Designing a minibinder against a putative viral homing endonuclease

This site asks a small helical protein to cover a mixed surface of aliphatic side chains, exposed backbone and charged groups. The chemical problem is to bury the nonpolar parts while giving the polar ones suitable partners. The target is a putative homing endonuclease from a viral metagenome, possibly a single domain of it, and the binder has 78 residues. All structures and outcomes here are a model's predictions, and none comes from the lab.

Target sequence: MRKRLGEKHPKWKGGKTISNGYLKVMNPDHPSADKIGYVFQHTLIVEEALGGFLAKGSEVHHVDQNPLNNEKPNLVLCDGHSYHVLLHRRTTALKDCGHADWRKCWICKKYDNPGNLRIYQARGLWPCTPYHAGCDREYKRKLRMNKKLAVDENCPKLEVSNGS

Starting binder: MEKRIEQYLRFLIGNIKDQFPYVKVDEDIEKFIKEVLKKYPLIDISIAFLEIRNRFKEASDEEFKKEIKKILEKIAKN

Structure prediction before any mutation:
């Protein structure tokens, strides 16, 4: 399969294909080539800028969330999956609220400056469940009220025995 | 074009806050990053950020700007 596939075909247009939404190009001698000799175009572009092959575990982030846009202004090199996950969150936040560094309260679903939120996880790079302190107080108050109502509904004979 | 640069500026400022907590994010740094964005594609800037993160635990704002420019100029020549 590493032979010059498609070069003899009159309609072949440069050895490009799309795989799961990503643009791949024929480059069978590349260390990252798949079984039929294709390499992600973003890998080749990033390696040109880097001046060498991508290290194992490296990932490429597309900032406009269009995996076919491999223009250099759209690409970010991630040295690992953990950082790439962070960048996805930042890209989504930028799109949704205009602030890449803002986080979403899990209770009210509104983005806010991280300084206005409590964040459980110590490391800060992993997804956390950020929340407003006020939203948390209201959620816990509602949860206590629902628990009280559920106990009253589930034990009507017990309530009668207690002699309301 | 200017709308694209502003969007990428906000993105990179977020990355600076995460990767370089010792850098003060102020108008001086934002101006520097905006000028860098006018000269260099985002991929080159991201490579420079990774190199700085790997080489330095701390730096002054002036050292940060100087080293970023140095790396970007090296990438552009290669």
């Amino acid at each position: 399969m590493r032979k010059r596939l498609g070069e003899k075909h009159p309609k072949w247009k440069g050895g490009k294909t799309i795989s799961n939404g990503y643009l791949k190009v024929m480059n069978p001698d590349h260390p990252s080539a798949d079984k039929i000799g294709y390499v992600f175009q973003h890998t080749l572009i990033v390696e040109e800028a880097l001046g060498g092959f991508l290290a194992k575990g490296s990932e490429v982030h597309h900032v406009d969330q269009n995996p076919l846009n491999n223009e250099k202004p759209n690409l970010v090199l991630c040295d690992g999956h953990s950082y790439h996950v962070l960048l996805h969150r930042r890209t989504t936040a930028l799109k949704d609220c205009g602030h890449a560094d803002w986080r979403k309260c899990w209770i009210c679903k509104k983005y806010d400056n991280p300084g206005n939120l409590r964040i459980y996880q110590a490391r800060g790079l992993w997804p956390c469940t950020p929340y407003h302190a006020g939203c948390d107080r209201e959620y816990k108050r509602k949860l206590r009220m629902n628990k009280k109502l559920a106990v009253d509904e589930n034990c009507p004979k017990l309530e009668v025995s207690n002699g309301s | 074009m200017e709308k694209r640069i502003e969007q990428y500026l906000r993105f990179l400022i977020g990355n600076i806050k995460d990767q370089f907590p010792y850098v003060k994010v102020d108008e001086d740094i934002e101006k520097f990053i905006k000028e860098v964005l006018k000269k260099y594609p985002l991929i080159d800037i991201s490579i420079a950020f990774l190199e700085i993160r790997n080489r330095f635990k701390e730096a002054s704002d002036e050292e940060f700007k100087k080293e970023i420019k140095k790396i970007l100029e090296k990438i552009a020549k290669n």

The binder faces the target mainly with helices 1 and 3. Each variant is built on and compared with the parent sequence, meaning the best design so far. Changes are always in the binder, and their contact partners are always in the target.

The first variant changes Arg10 to Ile and Phe11 to Trp in helix 1. Arg10 grazes target Leu94, Gly98 and Ala100, while Phe11 rests on Val63, Val76 and Leu87. The variant should bind far less tightly than its parent. Ile10 packs against Leu94 and Ala100. Trp11 reaches His61 and hydrogen bonds to Thr91 but leaves Val63, and binder Ile47 loses target Leu77. The larger ring may shift the binder's seating.

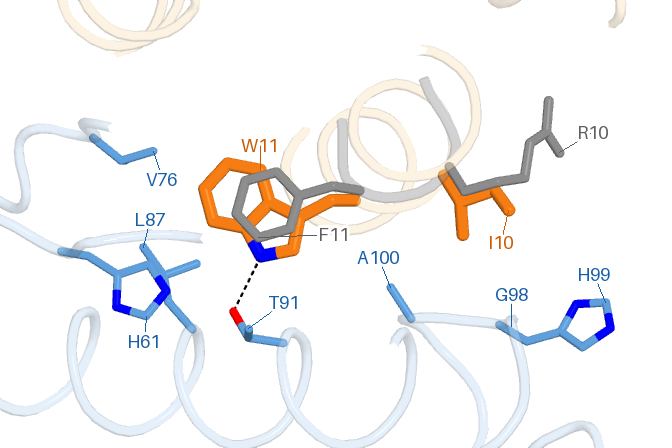
Phe11 to Trp and Arg10 to Ile near target Val76, Leu87 and Ala100, with old side chains gray, new ones orange and target residues blue. Only one of the repeated predictions is pictured each time, with dashes for its possible hydrogen bonds; a bond that most other predictions lack is treated as absent in the text.

Gln19 to Ile is combined with Leu42 to Glu and Ile43 to Asn. Gln19 hydrogen bonds to target Tyr83. In helix 3, Leu42 covers target Val63, Pro73 and Val76, and Ile43 sits among Val46, Ala49, Lys72, Leu75, Val76 and Leu77. Predicted affinity drops steeply, and no reliable binding pose emerges. Burying polar groups against this nonpolar patch is probably costly, and Ile19 cannot supply the side-chain hydrogen bond.

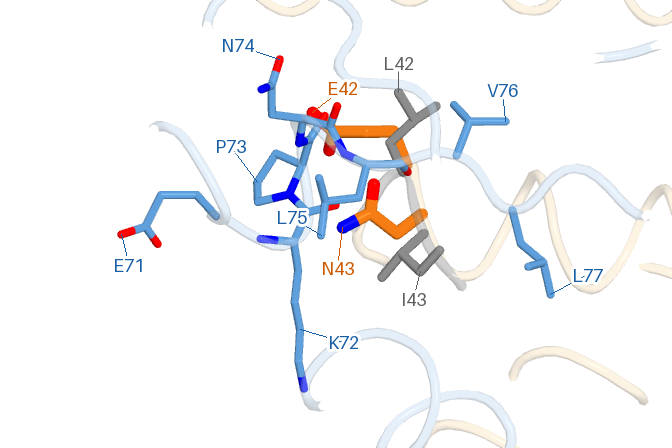
Ile43 to Asn and Leu42 to Glu, overlaid on the parent's pose, near target Lys72, Pro73 and Val76.

Another variant changes Asp18 to Trp and Ile47 to Trp. Asp18 touches target Leu86 and forms a salt bridge with Arg90, while Ile47 meets Ala49, Leu50 and Leu77. The modelled complex is much less stable, with no dependable placement of the binder. Loss of the charge pair, crowding at position 47, or both could be responsible.

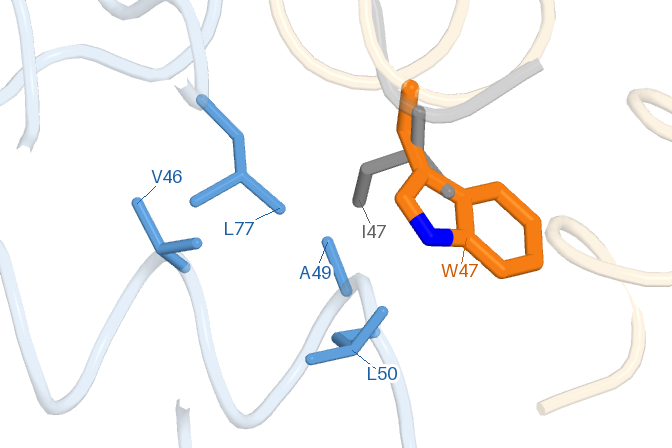
Ile47 to Trp, overlaid on the parent's pose, near target Ala49, Leu50 and Leu77.

Tyr8 to Ser comes with Leu42 to Tyr. Both original residues lie against target Val63 and Pro73, and Tyr8 also hydrogen bonds to the Pro73 backbone. Introducing the pair greatly decreases expected affinity and leaves the pose uncertain. Serine is probably too short to stand in for Tyr8, and a rigid ring may fit poorly at 42.

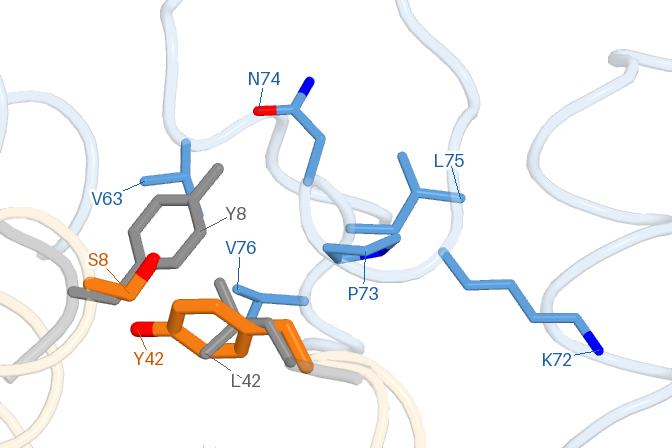
Leu42 to Tyr and Tyr8 to Ser near target Val63, Pro73 and Val76.

Gln7 to Glu is paired with Ile43 to Val. Gln7 only brushes target Leu94, whereas Ile43 is set in the nonpolar patch, with backbone hydrogen bonds to Lys72 and Leu75. The variant shows improved predicted binding and becomes the parent sequence. Val43 keeps those bonds and packs on Val46, Lys72 and Leu75, giving up Ala49, Val76 and Leu77. Glu7 remains peripheral. A smaller branched side chain may seat more easily, but the contacts do not establish which change helps.

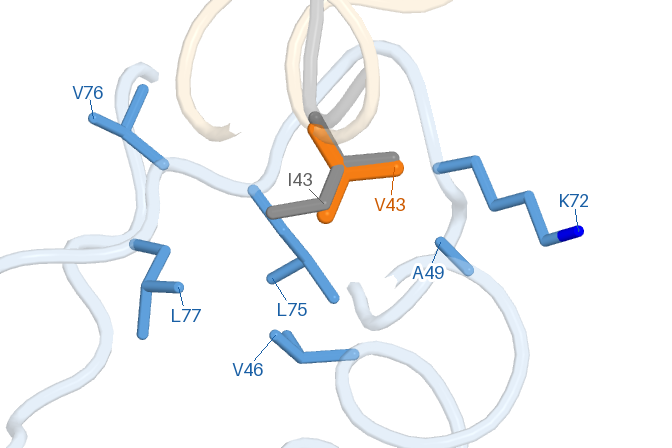
Ile43 to Val near target Val46, Lys72 and Leu75.

The next variant changes Ile5 to Leu, Leu42 to Met and Ile68 to Leu. Of these, only Leu42 has lasting contacts, with target Val63, Pro73 and Val76. The variant should bind more tightly, and all three changes carry forward into the parent sequence. Met42 keeps the same partners, and Val43 picks up Ala49. Flexible methionine may fit the patch better, or the leucines, which stay off the target, may favor the binder's helices.

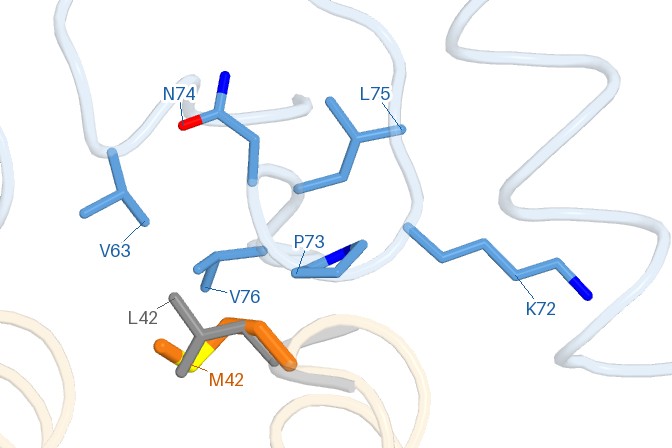
Leu42 to Met near target Val63, Pro73 and Val76.

Phe11 to Thr is tried with Ile75 to Val and Lys77 to Asn, both in helix 4. Phe11 now contacts target His61, Val63, Val76 and Leu87, Ile75 skims Ala49, and Lys77 has no regular partner. Computed affinity goes down. Thr11 only grazes Val63 and Leu94, and Met42 loses Val76, suggesting that the ring supports neighboring packing.

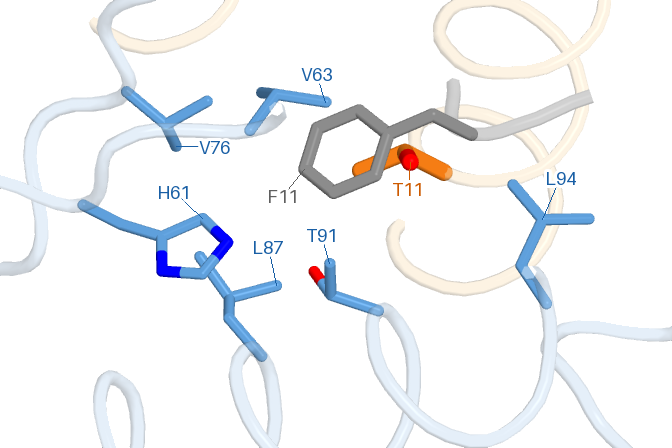
Phe11 to Thr near target His61, Val63, Val76 and Leu87.

Phe11 to Thr and Ile75 to Val are also combined with Arg4 to Leu, at a position with no stable target contact. The complex is predicted to be less stable. Leu4 brushes target Asp64 and Tyr8 gains Asn74, but Thr11 hardly reaches Val63 and Met42 again loses Val76. The added edge contacts apparently cannot replace the lost packing.

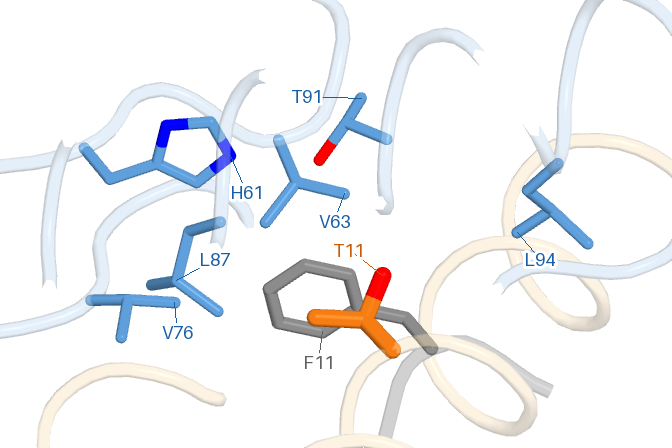
Phe11 to Thr beside target Val63, Val76 and Leu87.

Phe11 to Thr then accompanies Glu6 to Phe, where the glutamate makes no consistent contact. Expected affinity is about unchanged, and the parent sequence stays. Phe6 packs against target Leu94, while Thr11 has only light contact with Val63 and Val76. Met42 loses Val76, and Lys17 loses its salt bridge to Asp101. The new ring may compensate for the old one, though this variant also differs from the previous two in keeping Ile75.

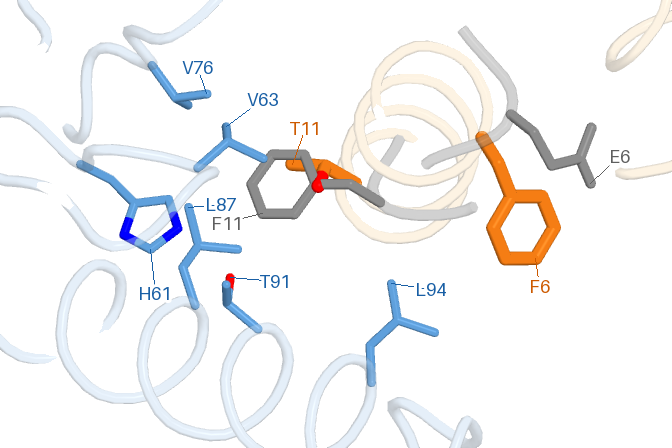
Phe11 to Thr and Glu6 to Phe near target Val76, Leu87 and Leu94.

Arg10 to Met is paired with Phe11 to Ser. In the parent, Arg10 lies against target Leu94, and Phe11 fills the space between His61, Val63, Val76 and Leu87. Predicted binding is greatly reduced. Met10 retains Leu94, but Ser11 scarcely reaches Leu87, so the vacated nonpolar surface is the likelier cause.

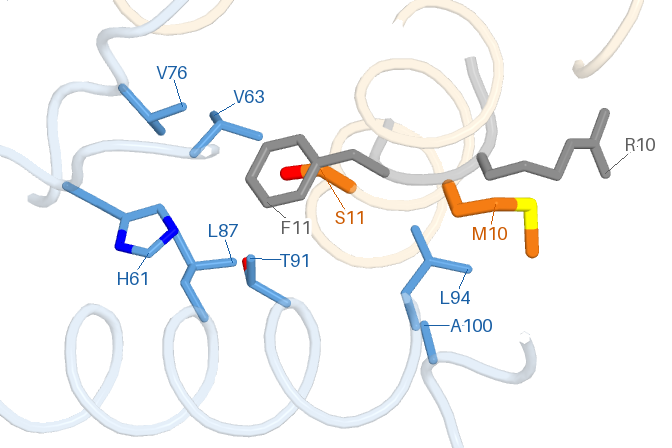
Phe11 to Ser and Arg10 to Met near target Val76, Leu87 and Leu94.

Another variant changes Met42 to Asp, Leu50 to Phe and Ile75 to Thr. Met42 covers target Val63, Pro73 and Val76, binder Leu50 meets Leu77 and Asp79, and Ile75 skims Ala49. It should bind far less tightly, and the model finds no convincing pose. As with Glu42, a carboxylate against nonpolar residues is a plausible cause, although the other changes may contribute.

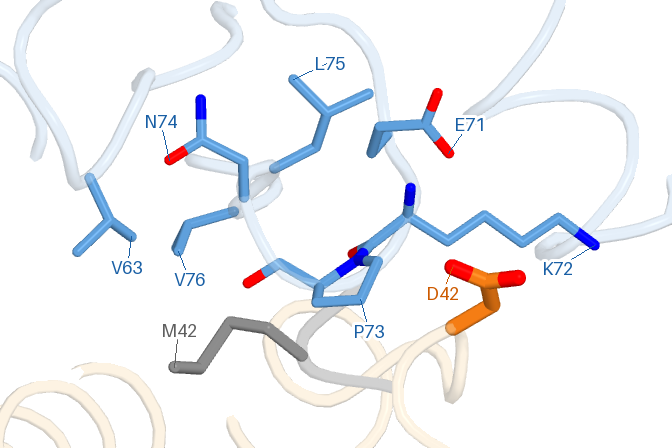
Met42 to Asp, overlaid on the parent's pose, near target Val63, Pro73 and Val76.

Asp18 to Glu, Ile47 to Val and Leu50 to Arg are made together. Asp18 pairs with target Arg90, Ile47 touches Ala49, Leu50 and Leu77, and binder Leu50 rests on Leu77 and Asp79. Modelled affinity falls. Glu18 keeps the salt bridge, Val47 keeps its partners, and Arg50 adds a salt bridge to Asp79. Target Ala49 gains binder Ile75 but loses Val43. These contacts do not readily explain the decline.

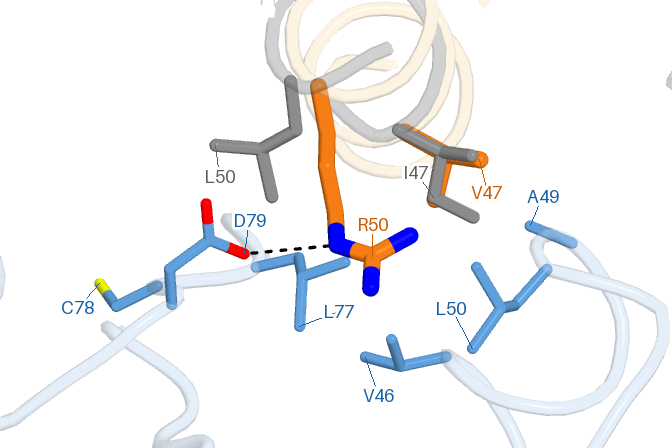
Ile47 to Val and Leu50 to Arg near target Ala49, Leu77 and Asp79.

Phe11 to Met comes with Arg53 to His, altering the ring beside target Val76 and Leu87 and the residue that forms a salt bridge with Asp79. The predicted complex is less stable. Met11 moves to Arg90 and Thr91, and His53 has no lasting partner. Nonpolar character alone seems insufficient to keep position 11 in place, and the lost charge pair may also matter.

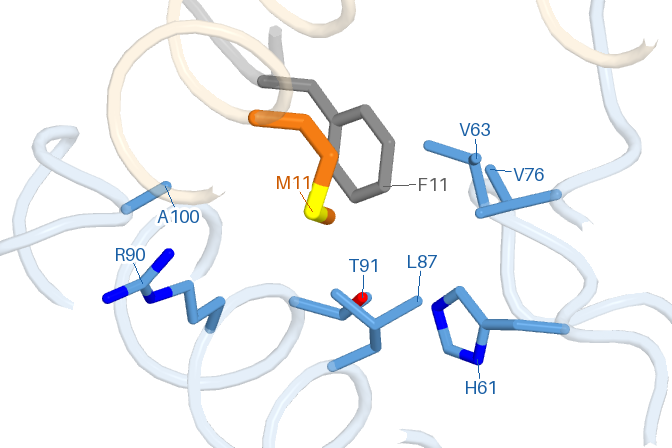
Phe11 to Met near target Val76, Leu87, Arg90 and Thr91.

The next changes are Glu7 to Asp, Phe11 to Ala and Arg53 to Ile. The parent residues respectively brush target Leu94, pack around Val76 and Leu87, and pair with Asp79. Introducing them sharply decreases predicted affinity, and no pose can be trusted. Removing the ring and the charge together probably weakens the hold of both helices.

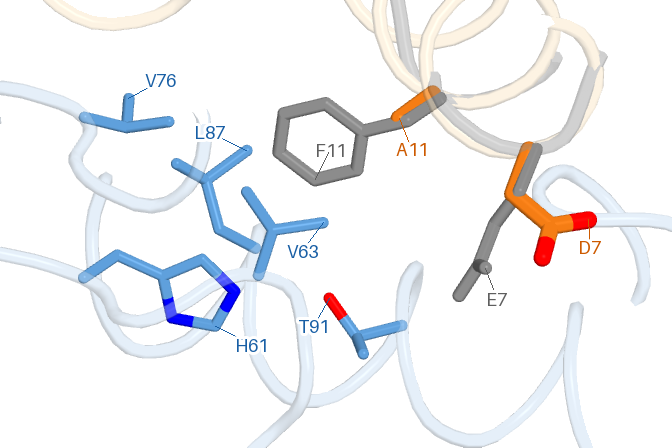
Phe11 to Ala and Glu7 to Asp, overlaid on the parent's pose, near target Val63, Val76 and Leu87.

Pro41 to Asn and Asp44 to Val flank the start of helix 3. Pro41, in the loop, lies against target Lys72 and Pro73, and Asp44 grazes Ala49. The variant shows much weaker computed binding. Asn41 keeps the same partners, but Val44 and Val43 both lose Ala49. Proline and aspartate often stabilize the start of a helix, so the cost may lie in backbone shape.

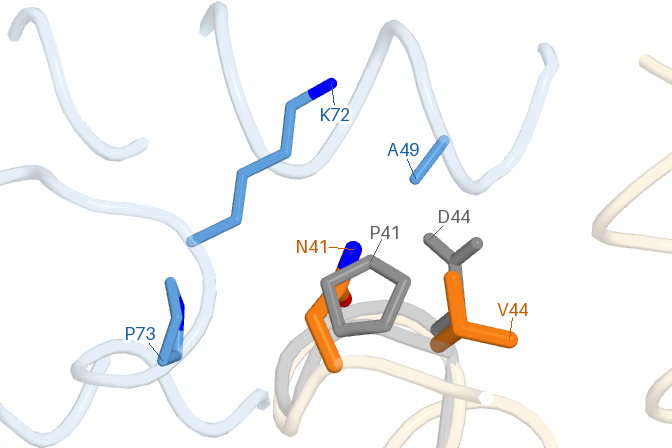
Pro41 to Asn and Asp44 to Val near target Ala49, Lys72 and Pro73.

Lys17 to Arg is combined with Gln19 to Arg and Ile75 to Leu. Lys17 pairs with target Asp101, Gln19 hydrogen bonds to Tyr83, and Ile75 skims Ala49. The variant should bind about as well as the parent sequence, which is retained. Arg17 loses Asp101, while Arg19 stays against Tyr83 and trades its hydrogen bond for a salt bridge to Asp79. Binder Leu75 brushes Ala49 and Leu50. Phe11 exchanges His61 for Arg90 and Ala100, and Arg10 leaves Leu94. Gains and losses may roughly cancel.

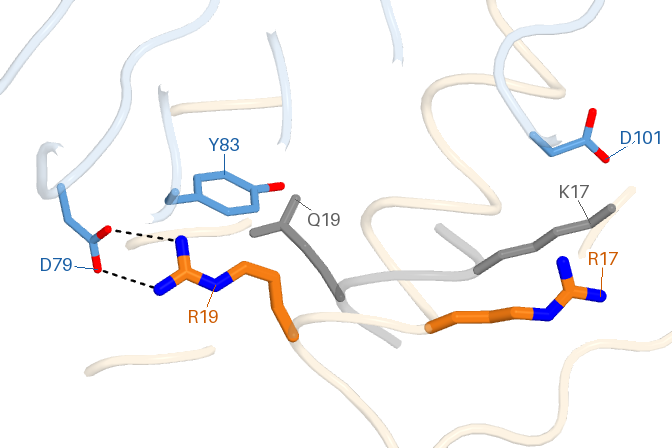
Gln19 to Arg and Lys17 to Arg near target Asp79, Tyr83 and Asp101.

Glu7 to Asp is tried with Phe11 to Pro and Arg53 to Lys, at the positions facing target Leu94, the surface around Val76, and Asp79. Expected affinity goes down. Asp7 packs on Leu94, Lys53 preserves the salt bridge, and binder Asn15 gains Tyr83, but Pro11 makes no sustained contact. The missing ring is a likely cause, and proline may also distort helix 1.

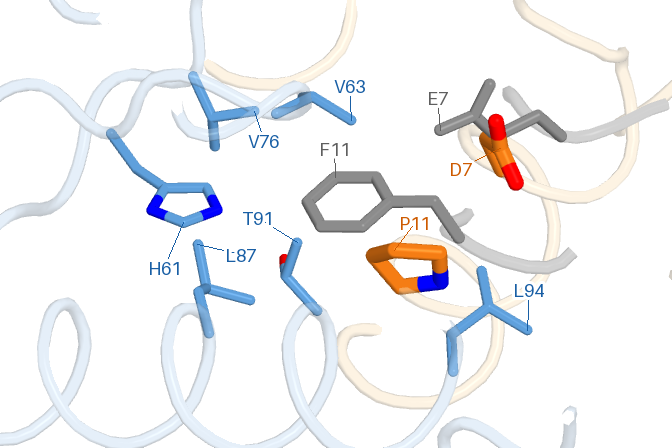
Phe11 to Pro and Glu7 to Asp near target Val76, Leu87 and Leu94.

The best design carries Ile5 to Leu, Gln7 to Glu, Leu42 to Met, Ile43 to Val and Ile68 to Leu. It is predicted to bind far better than the start, with a confidently modelled interface.

Final binder: MEKRLEEYLRFLIGNIKDQFPYVKVDEDIEKFIKEVLKKYPMVDISIAFLEIRNRFKEASDEEFKKELKKILEKIAKN

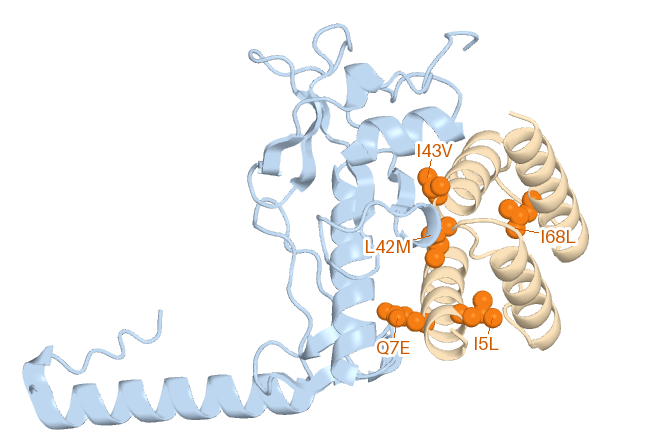
The final complex, with the target pale blue, the binder pale orange and side chains that differ from the start as orange spheres.

Because every variant has several changes, the preferences of single positions remain inferences. The predictions favor a nonpolar center, with binder Tyr8, Phe11 and Met42 covering target Val63, Pro73, Val76 and Leu87. Position 42 suits a flexible nonpolar side chain, and 43 a small branched one that keeps the backbone bonds to target Lys72 and Leu75. Binder Ile47 and Leu50 extend the aliphatic packing, and Pro41 and Asp44 are worth keeping around them. At the rim, the favored design pairs binder Asp18 with target Arg90, Arg53 with Asp79, Lys17 with Asp101 and Gln19 with Tyr83, although positions 17 and 19 appear to allow some exchange.

The predictions argue against acidic or polar residues at 42 and 43, tryptophan at 11 or 47, and shrinking Tyr8 or Phe11. Replacing Phe11 breaks even only when a new ring at position 6 reaches target Leu94. They favor keeping the central packing intact over adding a hydrogen bond or salt bridge at its expense.